Side-chain swaps in an antibody Fv against a NUDIX domain protein

The target, a NUDIX domain-containing protein from Chloroflexota: MNRIRPISICVFKNNNHILVFEGHDTVRNETYYRPLGGGIEFGESGEVAIRREIMEELHTEIEELKYLGFLENIFVHNGKAGHEIVMVYDGVLTESTLYEQAEMEVEEANGERIRVVWRKLDDFEEGKSILYPKGLIELLV

The starting Fv: VH: QVQLVQSGAEVKKPGASVKVSCKASGYTFTKYYMHWVRQAPGQGLEWMGYIKPENGKTKYNEKFKGKATMTSDTSASTAYMELSSLRSDDTAVYYCARSRRLRPGIMDYWGQGTTVTVSS VL: DIVMTQSPSTLSASVGDRVTITCKASQSIHTFLAWYQQKPGKAPKLLISDASTLQSGVPSRFSGSGSGTEFTLTISSLQPDDFATYFCQQILMPPWTFGQGTKLEIK

Predicted complex (target, then binder):
Amino acid sequence: MNRIRPISICVFKNNNHILVFEGHDTVRNETYYRPLGGGIEFGESGEVAIRREIMEELHTEIEELKYLGFLENIFVHNGKAGHEIVMVYDGVLTESTLYEQAEMEVEEANGERIRVVWRKLDDFEEGKSILYPKGLIELLV
Amino acid sequence: QVQLVQSGAEVKKPGASVKVSCKASGYTFTKYYMHWVRQAPGQGLEWMGYIKPENGKTKYNEKFKGKATMTSDTSASTAYMELSSLRSDDTAVYYCARSRRLRPGIMDYWGQGTTVTVSS
Amino acid sequence: DIVMTQSPSTLSASVGDRVTITCKASQSIHTFLAWYQQKPGKAPKLLISDASTLQSGVPSRFSGSGSGTEFTLTISSLQPDDFATYFCQQILMPPWTFGQGTKLEIK
Repeated sequence: MNRIRPISICVFKNNNHILVFEGHDTVRNETYYRPLGGGIEFGESGEVAIRREIMEELHTEIEELKYLGFLENIFVHNGKAGHEIVMVYDGVLTESTLYEQAEMEVEEANGERIRVVWRKLDDFEEGKSILYPKGLIELLV
Repeated sequence: QVQLVQSGAEVKKPGASVKVSCKASGYTFTKYYMHWVRQAPGQGLEWMGYIKPENGKTKYNEKFKGKATMTSDTSASTAYMELSSLRSDDTAVYYCARSRRLRPGIMDYWGQGTTVTVSS
Repeated sequence: DIVMTQSPSTLSASVGDRVTITCKASQSIHTFLAWYQQKPGKAPKLLISDASTLQSGVPSRFSGSGSGTEFTLTISSLQPDDFATYFCQQILMPPWTFGQGTKLEIK
């Protein structure tokens, strides 16, 4: 059954870079990027959900959390249709050493390991790399 | 060898304040968080908050905002907690406990506890 | 706040018994759970982190398991030194909340 999923994401900035996970679409043979976050569970606010997701993935807290707005993310991934309502936040990671690592590997709640990297905003603005959800750049500028 | 040594027991009257100390040794004080946890007589454990000795920033359990003030002195490797406007229901054993900066909920070493008794 | 509920509140057992203490979270905490032992008049001591990771120096008769909302601490062969109160704690998000404790009494 196809469902519209509510999710929260948080953008962490490091000068002109943002923290994103690296995903792959095996049908299109494409690499794409998205800020960290995940599904909002029943009974959670978007803010609680993003704080929980970041603790699960990066083991640290968020300071200065600010709601930026929402985006609709309608896509096909590995040949399957997806539809998300995305609450978008801005924030600062409490653990400063995470800003010093060029990349890291994190484990999702489902046990999947993913690559997380700092990427230049310019790469996304210039179309050199694919950033989801569509419209995210406009919320950051 | 990691060790947290707390100041001695205190007996106070209602309305007074008390400052409990926790001296750390055997590790780099500024690389860990210091938590405070209370245990009322015959009761369980209740997290009060932490301080980051690295920069002095604190986070409090909402229940203890305005009651507890956490500070540290990095030159003495010592954390402090002051309780203000004491009431009889502040009678408890107060523990300091350290955690790593990542996974800050895991309290791997504890002080011996400081008993604070508030009675008229 | 995530509420942690332990059972039983008191457990009586003999030396050599296998004992199990349970801890339930009010919402999923995945494997973000710790167990502590507290002997009378002493500070808590960390036994297990991340539901099942034994702290260095803890006897191997202690083990932890579970994920989501239900967790167990097992002592495979109870020793006299194991008389204590045991607490679970969720380690996912502040405020870091503890269960109410399980007092283990040795017959």

At the outset, VL meets a target helix carrying R52 and E56, while VH covers M55 and the loop residues H59, E61, E63, T94 and E95. Binder residues are marked VH or VL, and all others are the target's. Numbering runs sequentially along each chain and follows no antibody scheme. Every structure and change in binding here is predicted, not measured.

1. VH L102 in CDR-H3 rests against H59 and E95, and VL L92 in CDR-L3 against R52 and E56. Should I expect VH L102M/VL L92I to boost binding? No, expect little change. The pose shifts: VH M102 makes a backbone hydrogen bond with E61, and VL I92 meets R51. Losses may offset the gains, as VH Y50 releases E61 and VH K57 releases E63. The start remains the running best.

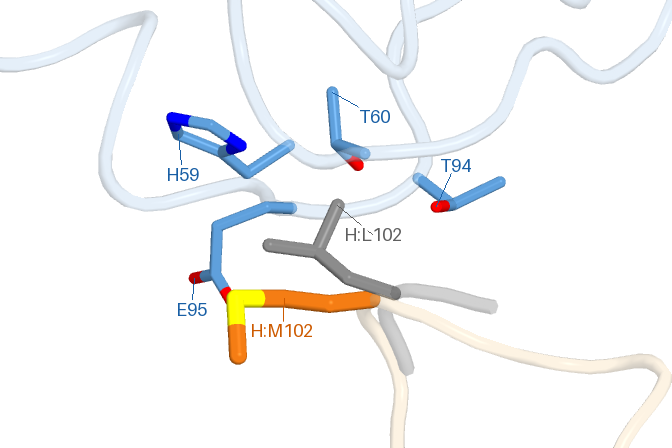
VH L102M, with the old side chain gray, the new one orange, and target H59, T60, T94 and E95 blue. These views use one predicted model apiece and draw its polar contacts as dashes; the text counts only contacts that most of the models share.

2. VH Y50 in CDR-H2 hydrogen-bonds to E61, and VH P104 in CDR-H3 lies against M55. I need a binder at least as good as the running best. Does VH Y50H/P104Y clear that bar? No, it is predicted to fall far short. No reliable binding arrangement emerges. Histidine's shorter reach or the loss of proline's rigidity could be responsible.

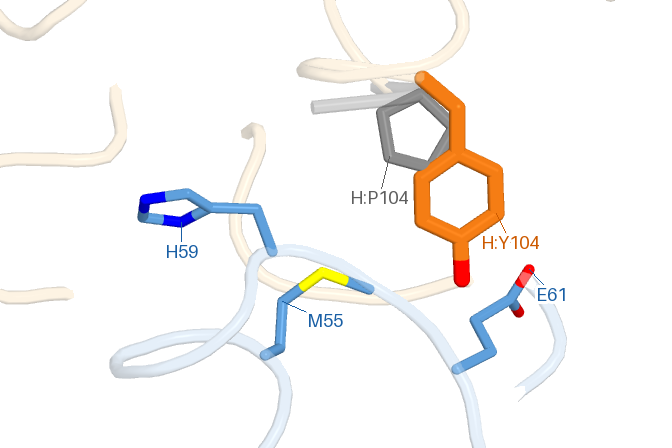
VH P104Y with target M55, H59 and E61.

3. VH Y50F removes only the hydroxyl that bonds to E61. Does it compromise binding relative to the running best? Yes, the predicted loss is large. The Fv cannot be placed with confidence. The hydroxyl seems to matter in this setting, although candidate 1 gives up the same bond without a net penalty.

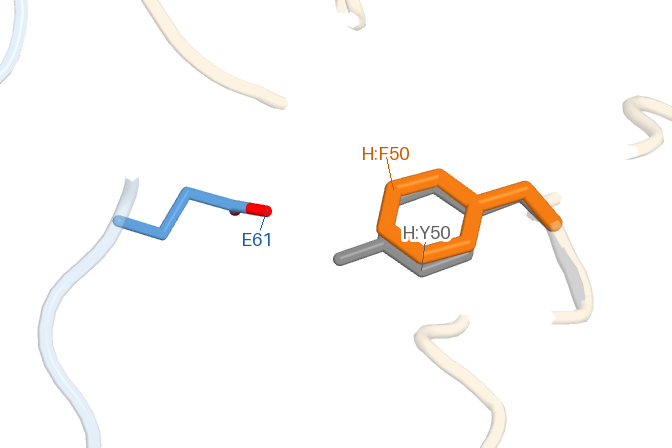
VH Y50F with target E61.

4. VH Y33 in CDR-H1 just grazes T94. Should I expect VH Y33R to boost binding? No, expect a steep decline. The modelled complex is too uncertain to show contacts. Despite the acidic surface nearby, this position may need an aromatic ring more than a flexible positive charge.

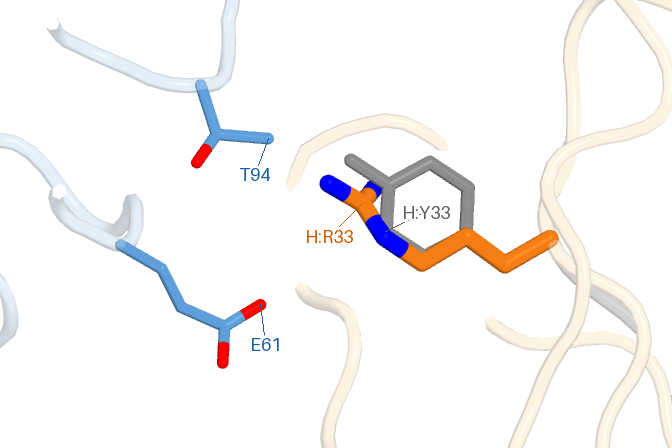
VH Y33R with target E61 and T94.

5. VL W96 in CDR-L3 lightly brushes M55 and E61. Is VL W96R at least as good as the running best? Yes, and it is predicted to surpass it. VL R96 forms a salt bridge with E61 and the pose shifts, with VH Y33 settling onto T94 and VH Y50 releasing E61. Trading a marginal contact for a charge pair probably explains the gain. This becomes the running best.

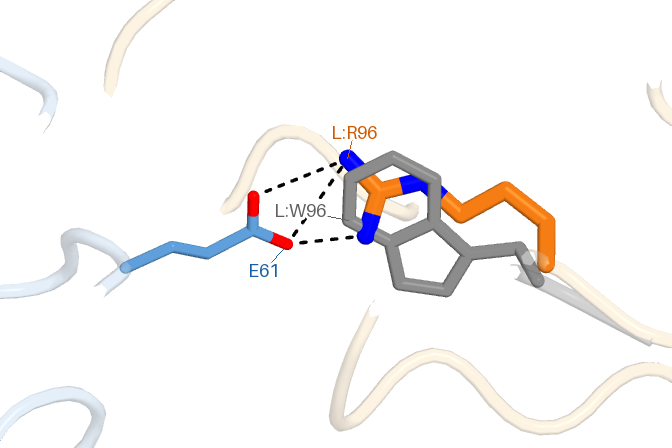
VL W96R with target E61.

6. VL F32 in CDR-L1 now lies across R52, M55 and E56, while VL P94 in CDR-L3 skims E61. Does VL F32D/P94K compromise binding? Yes, severely, according to the prediction. No dependable pose is found. Aspartate may sacrifice packing and repel E56, or losing proline may loosen CDR-L3, but the pair leaves these causes unresolved.

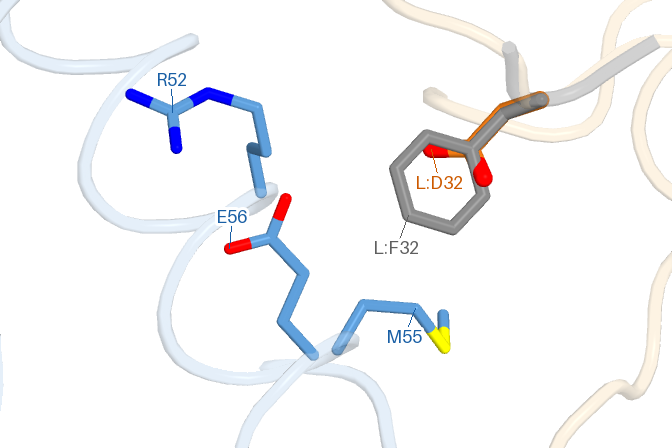
VL F32D with target R52, M55 and E56.

7. VH L102 touches H59 and E95, and VH P104 now sits against E61. Should I expect VH L102K/P104K to boost binding? No, expect a sharp drop. The Fv's placement becomes uncertain. Two lysines joining VH R101 and VH R103 may overload the loop with positive charge, or the loop may need its proline.

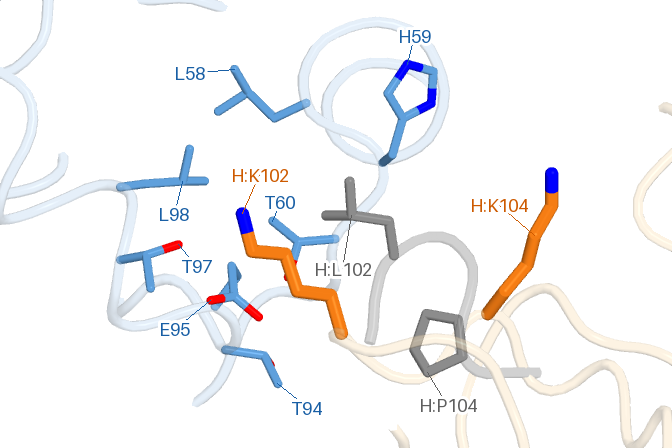
VH L102K/P104K with target residues including H59, T60, T94 and E95.

8. VL S28 in CDR-L1 scarcely reaches G43 and V48, and VL R96 pairs with E61. Does VL S28N/R96I clear the bar set by the running best? No, its predicted binding falls well below it. There is no trustworthy structure to inspect. Isoleucine cannot keep the salt bridge, a plausible cause, although neither swap is tested alone.

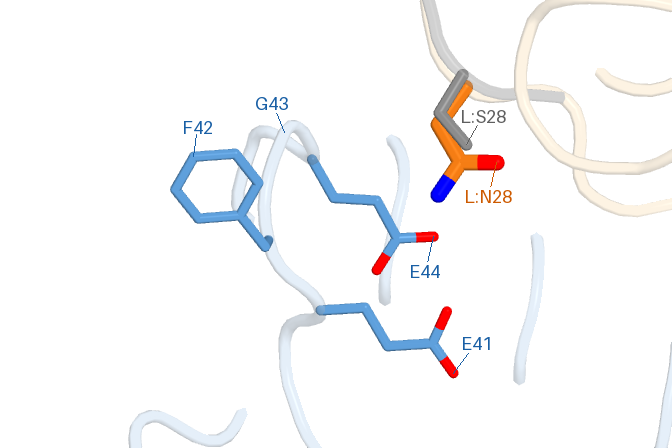
VL S28N with target E41, F42, G43 and E44.

9. VH L102N puts a small polar amide in place of the leucine lying against H59 and E95. Does it compromise binding? No, it is a predicted improvement. VH N102 only brushes M55 and H59. Elsewhere, VL S28 gains E44 and VL L92 gains V48, while VH R103 loses its backbone bond to H59. These contacts do not clearly explain the gain, though asparagine may suit the polar surroundings. The swap is carried forward.

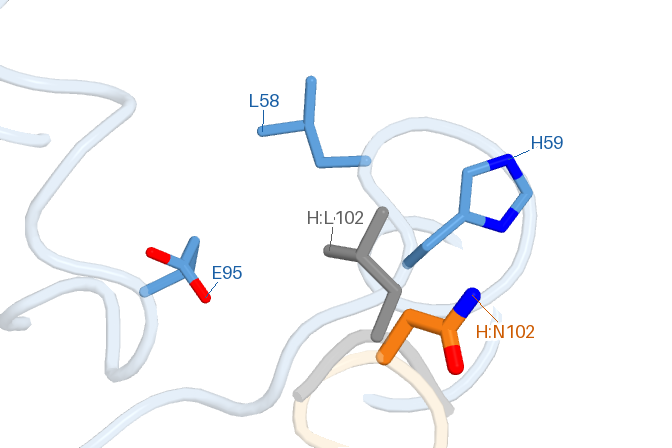
VH L102N with target L58, H59 and E95.

10. VH R101 in CDR-H3 forms a salt bridge with E95. Should I expect VH R101K to boost binding? No, expect about the same. VH K101 hydrogen-bonds to S96 and, through its backbone, to T94, while VH N102 engages H59 and T60. The new contacts may simply balance the lost ones, including the salt bridge. The running best stands.

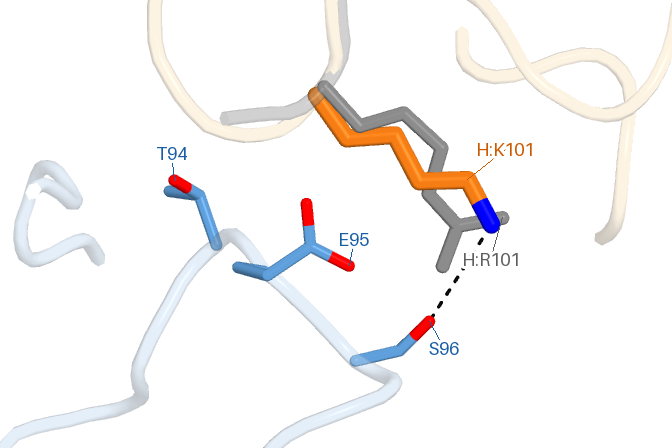
VH R101K with target T94, E95 and S96.

11. VH Y50 now hydrogen-bonds to E63. Is VH Y50M at least as good as the running best? Yes, it is predicted to match it. VH M50 makes only faint contact with T94. In contrast to candidate 3, losing the hydroxyl is tolerated, perhaps because VL R96 now anchors E61 or because methionine adapts better than phenylalanine. The tyrosine stays.

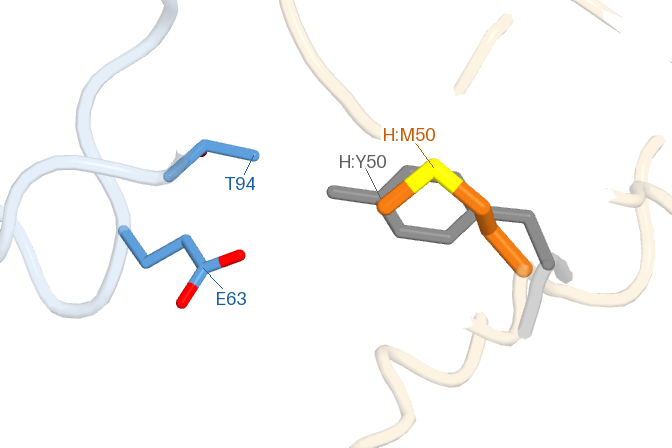
VH Y50M with target E63 and T94.

12. VH N55 in CDR-H2 grazes S96, and VL L92 nestles against V48 and R51. Does VH N55Y/VL L92Q compromise binding? Yes, a large loss is predicted. The complex cannot be modelled with confidence. Glutamine may weaken nonpolar packing on the helix, or tyrosine may crowd the edge of the site.

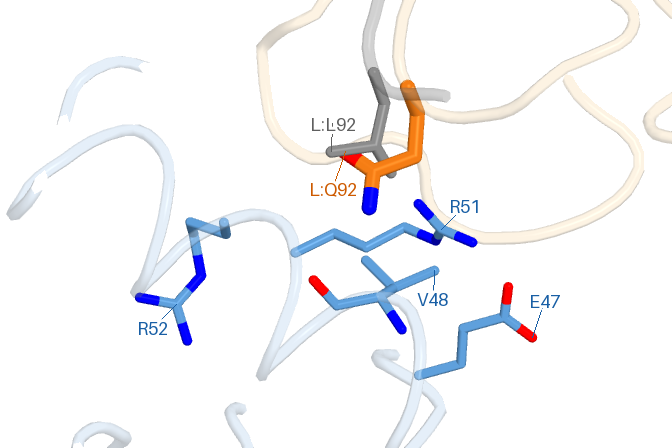
VL L92Q with target E47, V48, R51 and R52.

13. VL P94 has only glancing contact with R51 and E61. Should I expect VL P94L to boost binding? No, expect a major decline. No convincing pose results. Since candidate 6 also replaces this proline and fares badly, its role may be to shape CDR-L3, the loop that presents VL R96.

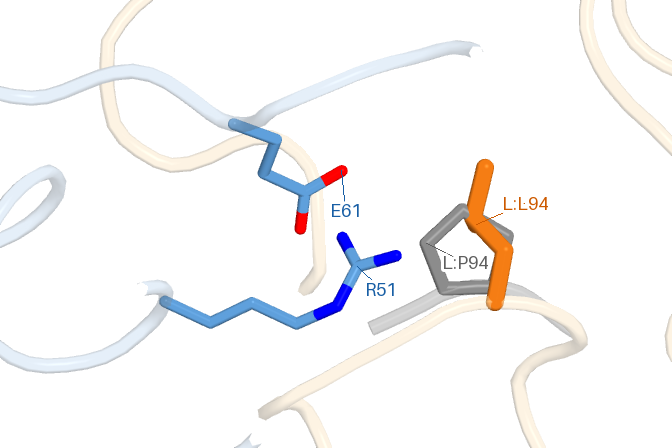
VL P94L with target R51 and E61.

14. VH Y33 rests on T94, and VH R101 pairs with E95. Does VH Y33F/R101S clear the bar set by the running best? Yes, and its predicted binding surpasses it. VH F33 stays on T94, while VH S101 hydrogen-bonds to E95 and, through its backbone, to T94. VH N102 gains bonds to the backbones of H59 and E61 and packs against T60. The small serine may let the loop seat more closely, but neither swap can be credited alone. Both are kept.

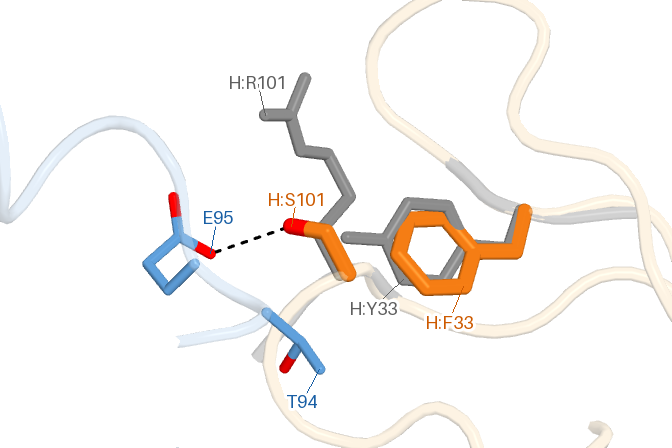
VH Y33F/R101S with target T94 and E95.

15. VL T31 in CDR-L1 makes no consistent contact with the target. Does VL T31K compromise binding? No, it is predicted to match the running best. The lysine finds no lasting partner either, which probably explains the tie. The swap is not kept.

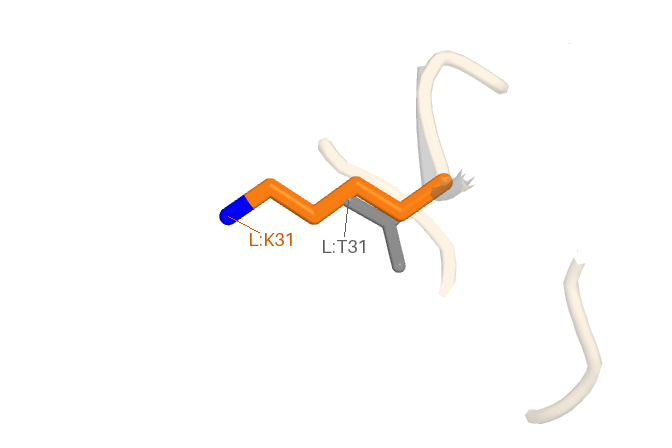
VL T31K, with no target residue near enough to draw.

The best design overall is candidate 14, carrying VH Y33F/R101S/L102N and VL W96R. Its predicted binding is far better than the start's, and its interface is modelled with confidence.

Its sequence: VH: QVQLVQSGAEVKKPGASVKVSCKASGYTFTKYFMHWVRQAPGQGLEWMGYIKPENGKTKYNEKFKGKATMTSDTSASTAYMELSSLRSDDTAVYYCARSRSNRPGIMDYWGQGTTVTVSS VL: DIVMTQSPSTLSASVGDRVTITCKASQSIHTFLAWYQQKPGKAPKLLISDASTLQSGVPSRFSGSGSGTEFTLTISSLQPDDFATYFCQQILMPPRTFGQGTKLEIK

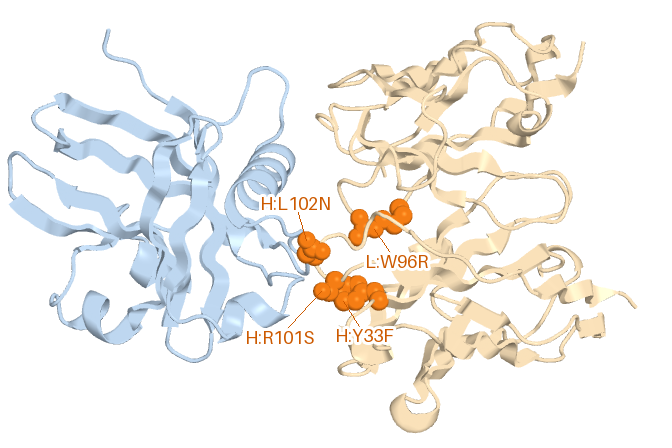
The final complex, with the target pale blue, the binder pale orange and the side chains changed from the start as orange spheres.

The predictions favor a binder that gives the target's glutamates well-placed partners: arginine at VL 96 for E61, and lysine at VH 52 for E63. Tyrosine at VH 50 also bonds to E63, though methionine is tolerated there in a later design. In CDR-H3 they favor asparagine at VH 102 along H59 to E61. Serine at VH 101 and phenylalanine at VH 33, tested together, serve T94 and E95. On the helix, the nonpolar VL F32, VL L92 and VL M93 cover V48, R51, R52 and M55.

The predictions argue against adding positive charge merely because the site is acidic, as with arginine at VH 33 or paired lysines in CDR-H3. They also disfavor replacing VL P94 and, in the starting design, phenylalanine at VH 50. Replacing VH P104 or making VL 32 or VL 92 polar looks risky too, although that evidence comes only from paired swaps.